# A nanobody against an AsnC-type helix-turn-helix protein

The starting design is a nanobody (VHH) that sits against a largely helical face of its target, an HTH AsnC-type domain-containing protein from Pseudomonadota. Every structure and binding effect here is computed, not measured.

Target: MAEIGKVVGLSGPAVGERLRRLQSDGVIEGFTVRVDAQTLGYTLEAIVRIKPRSKQLHNVERMIRDETRFTSCDRVTGDDCFIARLALVSVAELDDILLPLHERAETHTSIVKSSLLRNRMPGLSPEKKGA

Starting nanobody: EVQLVESGGGLVQTGDSLRLSCAASGSISGIGSMAWFRQAPGKQRELVARVYESGVLYYADFAKVRFTISRDTAKQTVYLQMSSLRPEDTAVYYCAVYIDIGRYWGQGTQVTVSS

Folding the sequences together gives this model.
């Protein structure tokens, strides 16, 4: 509360009241914590593009949903491709996760070297309001 | 907390069959898949077979013909039926469970195949 108050020019109690109003209005869906996966021992992150082979789309989707090392996955436009983020302990672990997929999909994997931005909240309005 | 207990290993002769089992207990809601790995002396641990929550199966090439993975969801137990065993199958076999983003290992069960 106090840290947010410094950014927005409010006291800690005033910030708390505004957050309660935003939650009751449905603007804020809830509160959670973000845990650093590296501190938990997941020292590597990978981005995996997954292109299902002919007639394998549903099998690949089921495997992705069941693969708990994937921390996110989006189906993107174009060639029925998935882009997923993968939490790893080591590079050797990649084969354990990817070999089962290779029977049903082509994959391309990039190890994340660093993250410039993570989970930035977009602006509250997609268009700026005039003065 | 997750506990995995493997059983069914032992000393057998070439051509014999064994059935390994691994029971998962503890905080095991959210299982995405269960798997068997093996590690021979001086070698890296390698994936043998994996069964996903959806029922999709994977087998390593050396296992595709001779080994069968199956799962009893009610007992949260995974099995590895191994047939036509060869001396090169001699290894410690490990059960693994993927729950949320974590992977948990059993203690391993020794399989020794004599010629």
């Amino acid at each position: 509360m106090a840290e947010i108050g410094k950014v927005v020019g409010l006291s800690g109690p005033a910030v708390g009241e505004r957050l309660r109003r935003l939650q009751s209005d449905g603007v804020i869906e809830g509160f959670t914590v973000r845990v650093d996966a590296q501190t938990l021992g997941y020292t590597l992150e990978a981005i995996v593009r997954i292109k299902p082979r002919s007639k394998q789309l549903h099998n690949v989707e089921r495997m992705i949903r069941d693969e708990t090392r994937f921390t996110s996955c989006d189906r993107v436009t174009g060639d029925d491709c998935f882009i997923a983020r993968l939490a790893l302990v080591s590079v050797a672990e990649l084969d354990d996760i990817l070999l089962p997929l290779h029977e049903r999909a082509e994959t391309h994997t990039s190890i994340v070297k660093s993250s410039l931005l993570r989970n930035r909240m977009p602006g509250l309005s997609p268009e700026k309001k005039g003065a | 907390e997750v506990q995995l207990v493997e059983s069914g290993g032992g000393l057998v002769q070439t051509g014999d069959s064994l059935r390994l089992s691994c029971a998962a207990s503890g905080s095991i809601s959210g299982i995405g898949s269960m798997a068997w790995f093996r590690q021979a002396p001086g070698k890296q641990r390698e994936l043998v077979a994996r069964v996903y929550e959806s029922g999709v199966l994977y087998y390593a090439d050396f296992a595709k013909v001779r080994f069968t993975i199956s799962r009893d969801t009610a007992k949260q137990t995974v099995y590895l039926q191994m047939s036509s065993l060869r001396p090169e199958d001699t290894a410690v076999y490990y059960c693994a469970v993927y729950i949320d983003i974590g992977r948990y290992w059993g203690q391993g069960t020794q399989v020794t195949v004599s010629s």

Numbering is sequential along each chain, not an antibody scheme. The binder's CDR2 covers target Met63, Asp66 and Pro100, while CDR3 meets target Tyr42, Thr68 and Arg69. Framework Phe37 rests on target Asp96, and framework Lys64 pairs with target Glu103. Each design edits the parent sequence, the best binder so far.

## CDR2 and its neighbouring loops

Does Tyr58Ser raise, lower or preserve binding?

Result: It lowers predicted binding sharply. The CDR2 tyrosine packs against target Leu99, Pro100 and Glu103. Serine probably cannot cover that patch, and no reliable pose emerges.

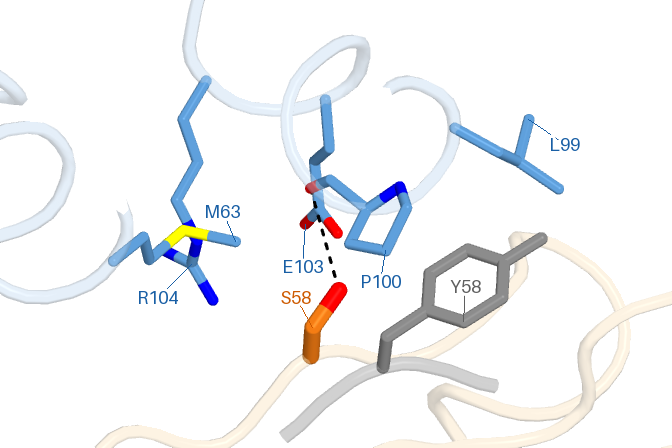
Tyr58Ser near target Leu99, Pro100 and Glu103, with the old side chain gray, the new orange and the target blue. The close-ups each come from a single predicted structure, whose polar contacts are dashed; only those that persist from model to model count as bonds in the text.

Is binding preserved, improved or reduced following Ser33Asn and Ile101Tyr?

Result: Improved, as modelled, and both edits carry forward. In CDR1, Ser33 only grazes target Asp66, whereas Asn33 hydrogen-bonds to its backbone. Binder Arg50 shifts its hydrogen bond there from target Asp96, while Ser54 loses its bonds to Asp66. In CDR3, Tyr101 merely brushes target Thr68, giving up isoleucine's packing and backbone bonds around target Tyr42 and Arg69. Neither edit can be credited alone.

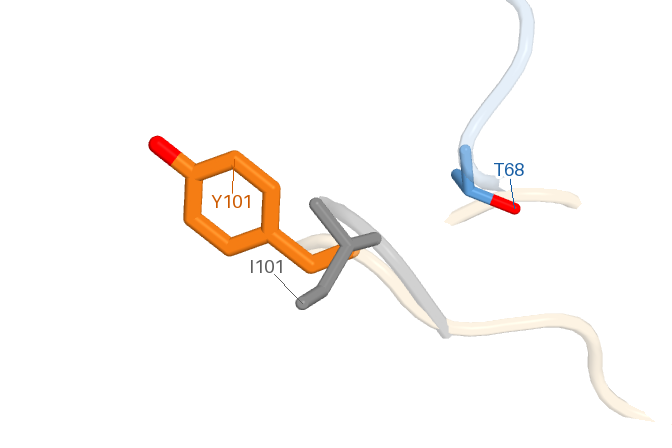
Ile101Tyr beside target Thr68, with the old binder overlaid on the new pose.

Would Arg50Asn with Val56Glu be worth keeping?

Result: No, predicted binding declines steeply, leaving the pose uncertain. Arg50 forms a salt bridge with target Glu67, and Val56 packs on target Asn59 and Met63. Removing the positive charge or putting an acid against methionine could each be costly.

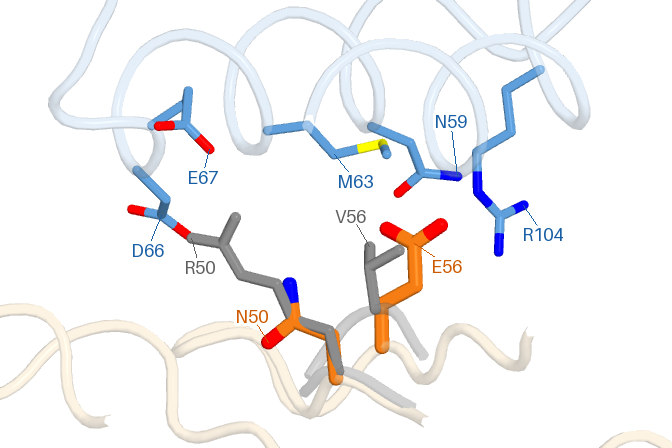
Arg50Asn and Val56Glu near target Met63, Asp66 and Glu67.

Does binding rise after Ser54Ala, Leu57Asp and Arg103Thr?

Result: No, computed binding falls a long way, with no dependable pose. In the parent, CDR2's Ser54 rests on target Arg62 and Leu57 skims target Glu103 and Arg104. CDR3's Arg103 pairs with target Glu93, despite the like charge of target Arg69 nearby. Losing that salt bridge is one possible cause.

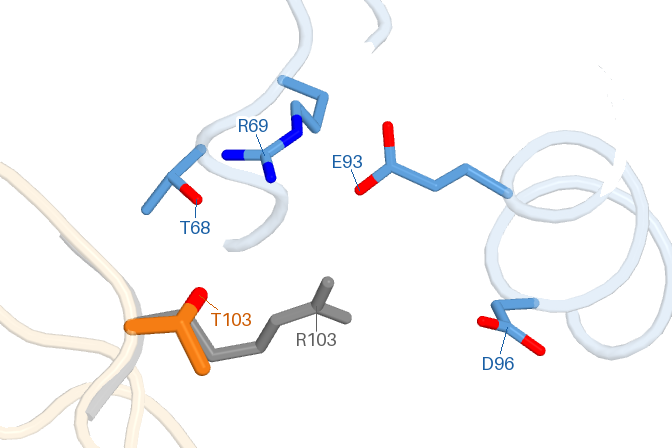
Arg103Thr near target Arg69, Glu93 and Asp96.

After Tyr58Leu, does the binder hold the target more or less avidly?

Result: Far less avidly, the prediction suggests, and its placement becomes unclear. Leucine is hydrophobic but lacks tyrosine's broad ring, so greasiness alone seems insufficient over target Leu99 and Pro100.

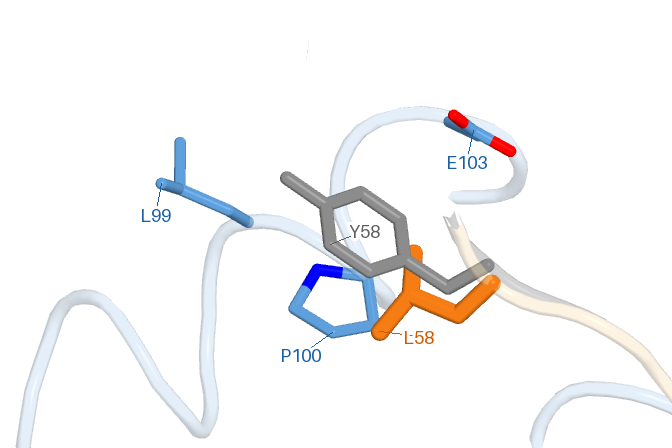
Tyr58Leu against target Leu99, Pro100 and Glu103.

Is binding impaired by Arg50Glu?

Result: Yes, severely in the model, which finds no trustworthy pose. Arginine bonds to the backbone of target Asp66 and pairs with target Glu67. Glutamate would probably be repelled by both acids.

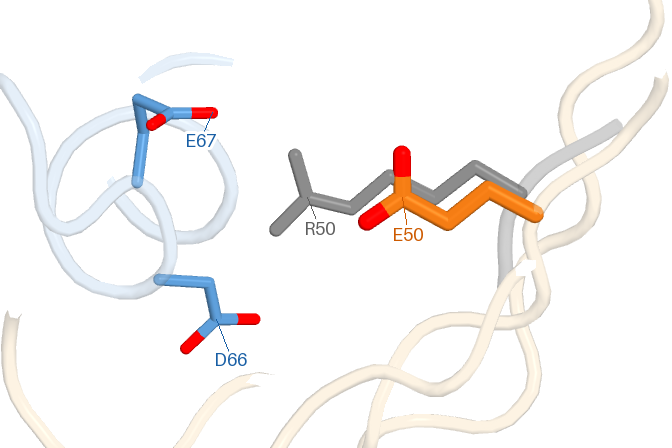
Arg50Glu beside target Asp66 and Glu67.

Do Glu53Asp and Gly102Arg raise, lower or preserve binding?

Result: They lower predicted binding greatly. CDR2's Asp53 keeps the backbone hydrogen bond to target Asp66, but its shorter side chain brings negative charge close to that acid. CDR3's Arg102, like glycine, hardly reaches target Thr68. Binder Ser54 regains its bonds to Asp66, while Arg50, Tyr52 and Val56 lose contacts. Repulsion is plausible, though not isolated.

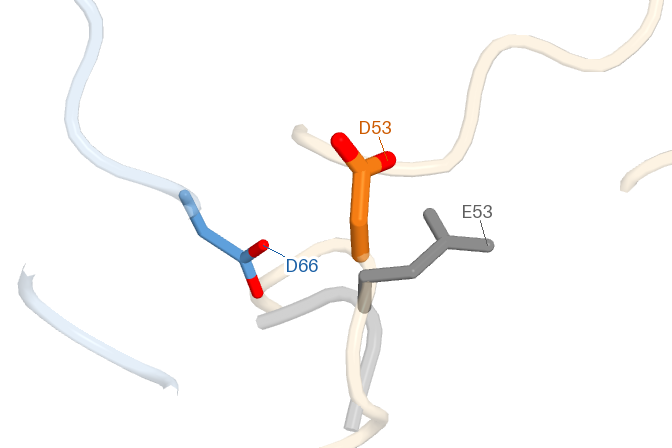
Glu53Asp beside target Asp66.

Is binding preserved, improved or reduced following Ser54Thr and Tyr58Asn?

Result: Heavily reduced by prediction, without a settled pose. Threonine adds a branch where serine meets target Arg62, and asparagine removes the ring over target Pro100. Given the earlier edits at 58, the missing ring may be explanation enough.

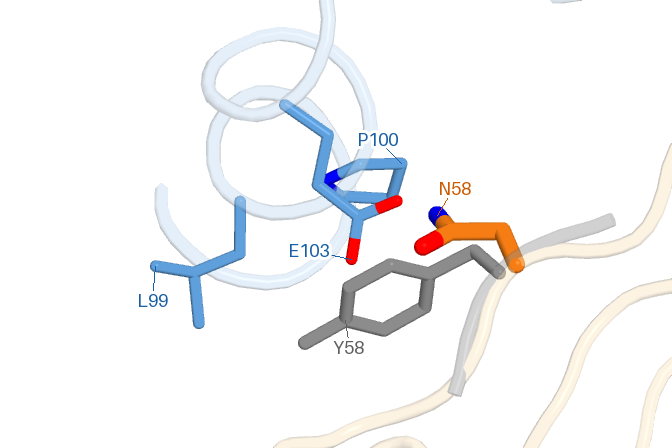
Tyr58Asn near target Leu99, Pro100 and Glu103.

## CDR3 and CDR1 beside the target loop

Would Gly102Phe be worth keeping?

Result: Not especially; modelled binding barely changes, and the parent sequence stays. Phenylalanine only brushes target Thr68, as glycine does, so its ring apparently finds little to pack against.

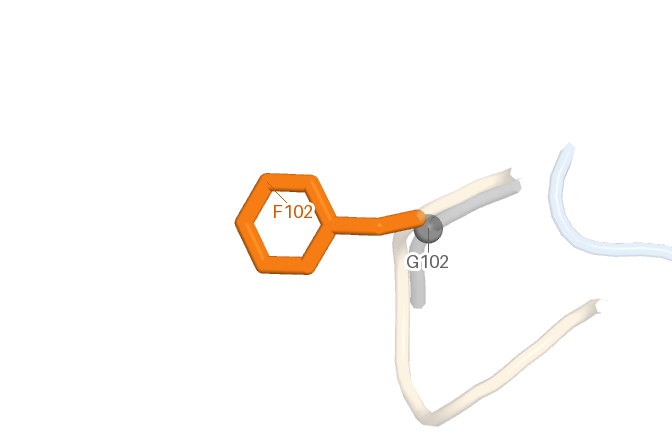
Gly102Phe, with no target residue close enough to draw.

Does binding rise after Asn33Arg?

Result: No, predicted binding plunges and the pose becomes doubtful. Asparagine hydrogen-bonds to the backbone of target Asp66. A positive charge looks attractive beside that acid, but arginine may be too long to fit.

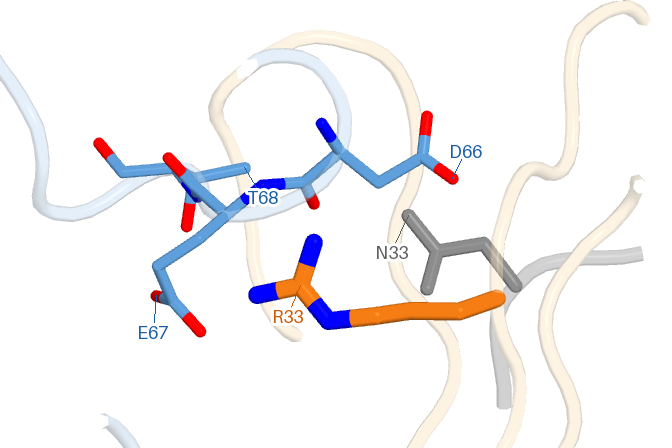
Asn33Arg near target Asp66, Glu67 and Thr68.

## CDR2 around target Met63 and Pro100

After Val56Asn, does the binder hold on more or less avidly?

Result: Much less avidly, by computation, with no convincing pose. Valine packs on target Asn59 and Met63. Asparagine is similar in size but polar, suggesting that this contact needs a nonpolar surface.

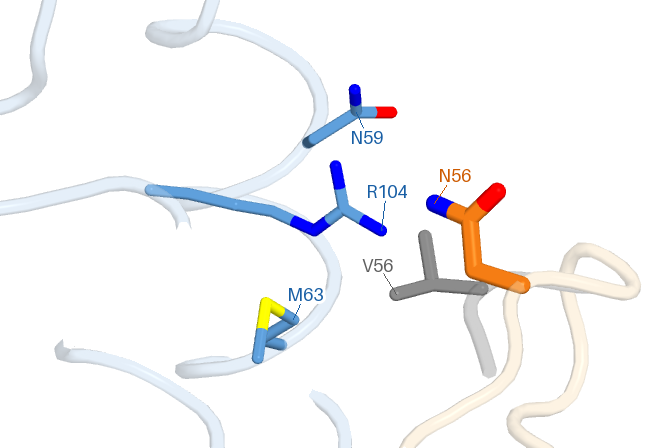
Val56Asn near target Asn59 and Met63.

Is binding impaired by Tyr52Gln with Ser54Ala?

Result: Yes, predicted binding is greatly impaired, and no clear pose remains. Tyr52 spans target Met63, Asp66 and Pro100, which flexible glutamine may cover poorly. Alanine also removes a hydroxyl beside target Arg62, so the blame cannot be divided.

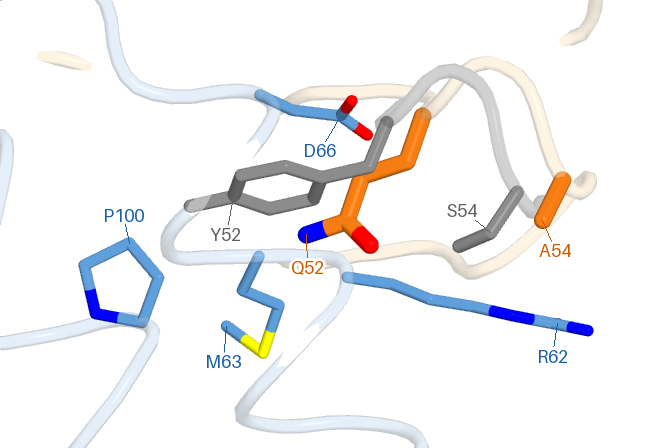
Tyr52Gln and Ser54Ala near target Arg62, Met63, Asp66 and Pro100.

Does Tyr52Asn raise, lower or preserve binding?

Result: It lowers computed binding drastically, leaving the pose unresolved. Here position 52 changes alone, supporting the inference that a small amide cannot replace the ring between target Met63 and Pro100.

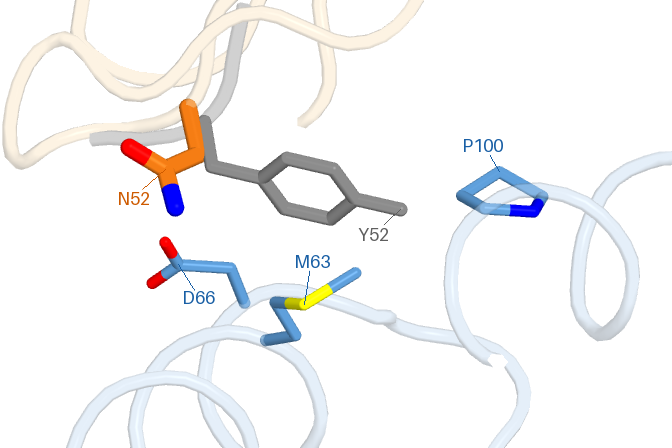
Tyr52Asn near target Met63, Asp66 and Pro100.

Is binding preserved, improved or reduced following Val56Ile?

Result: Improved in the prediction, and the edit joins the parent sequence. Isoleucine packs on the same target residues, Asn59 and Met63, perhaps more snugly with its extra carbon. The gain comes although binder Tyr98 loses its packing on target Thr68.

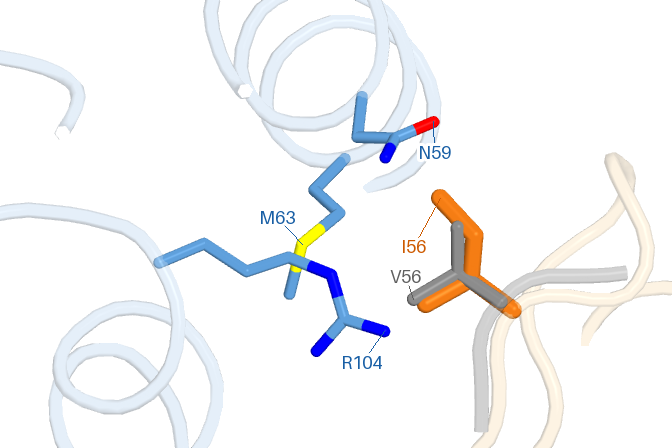
Val56Ile against target Asn59 and Met63.

Would Tyr58Met be worth keeping?

Result: No, expected binding declines sharply, with no firm pose. Methionine is long and nonpolar, but presumably cannot reproduce tyrosine's flat face over target Leu99, Pro100 and Glu103.

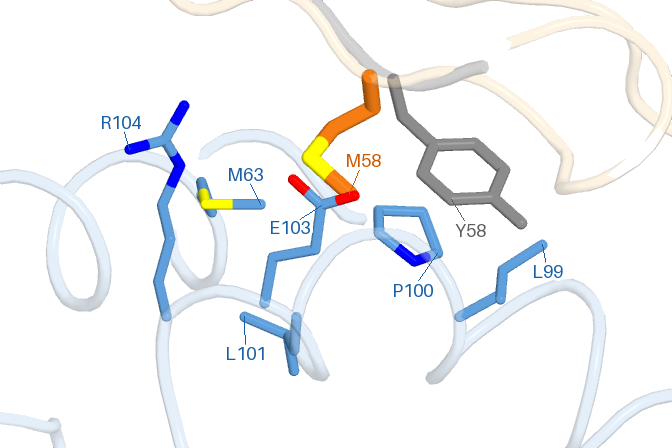
Tyr58Met near target Leu99, Pro100 and Glu103.

Does binding rise after Ile28Thr, Glu53Ser and Tyr58Trp?

Result: Yes, predicted binding rises, and all three carry forward. CDR1 position 28 has no steady contact before or after. Ser53 drops the negative charge, keeps the backbone bond to target Asp66 and adds a side-chain hydrogen bond. Trp58 lays a larger ring on the same target patch. Binder Asn33 and Tyr98 gain packing, while Arg50 loses its salt bridge. No single edit can claim the gain.

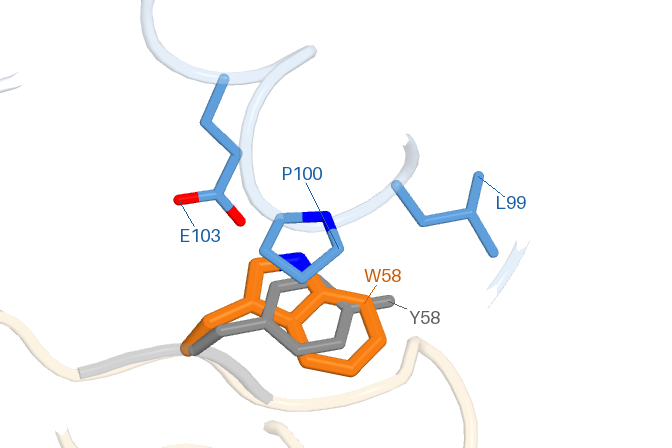
Tyr58Trp against target Leu99, Pro100 and Glu103.

After Ser53Asp and Ile56Val, does the binder hold on more or less avidly?

Result: Less avidly, the model suggests. Asp53 trades serine's side-chain hydrogen bond for a like charge beside target Asp66. Val56 still meets target Asn59 and Met63 but undoes an earlier gain. Both may contribute, and the return of binder Arg50's salt bridge does not compensate.

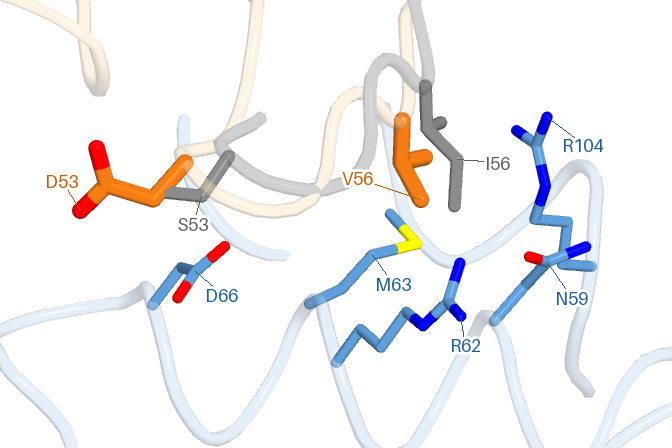
Ser53Asp and Ile56Val near target Asn59, Met63 and Asp66.

Is binding impaired by Trp58Val with Tyr101Thr?

Result: Yes, predicted binding suffers greatly, and no credible pose appears. Tyr101 only grazes target Thr68, whereas Trp58 covers target Leu99, Pro100 and Glu103. Losing tryptophan is the likelier cause, though this pair cannot prove it.

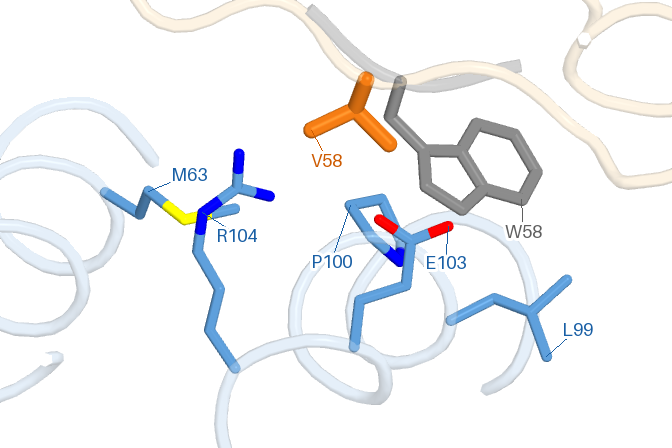
Trp58Val near target Leu99, Pro100 and Glu103.

## The whole interface

The best design carries Ile28Thr, Ser33Asn, Glu53Ser, Val56Ile, Tyr58Trp and Ile101Tyr. It is predicted to bind far better than the start, with a confidently modelled interface.

Final nanobody: EVQLVESGGGLVQTGDSLRLSCAASGSTSGIGNMAWFRQAPGKQRELVARVYSSGILWYADFAKVRFTISRDTAKQTVYLQMSSLRPEDTAVYYCAVYIDYGRYWGQGTQVTVSS

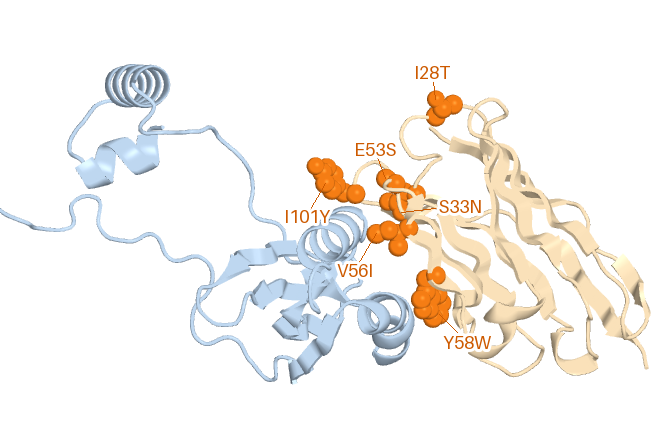
The final complex, with the target pale blue, the binder pale orange and side chains that differ from the start as orange spheres.

What does this target want from a binder? The predictions favor an interface carried by CDR2: tyrosine at 52 between target Met63 and Pro100, isoleucine at 56 against target Asn59 and Met63, and tryptophan or tyrosine at 58 over target Leu99, Pro100 and Glu103. Around target Asp66, they favor hydrogen-bond donors, namely binder Asn33, Arg50 and Ser53. Salt bridges from binder Lys64 to target Glu103 and from binder Arg103 to target Glu93 persist, though neither is tested alone.

The predictions disfavor losing the ring at 52 or 58, polar side chains at 56, arginine at 33, glutamate at 50 and, less certainly, aspartate at 53. Added bulk appears useful only where there is target surface to meet it.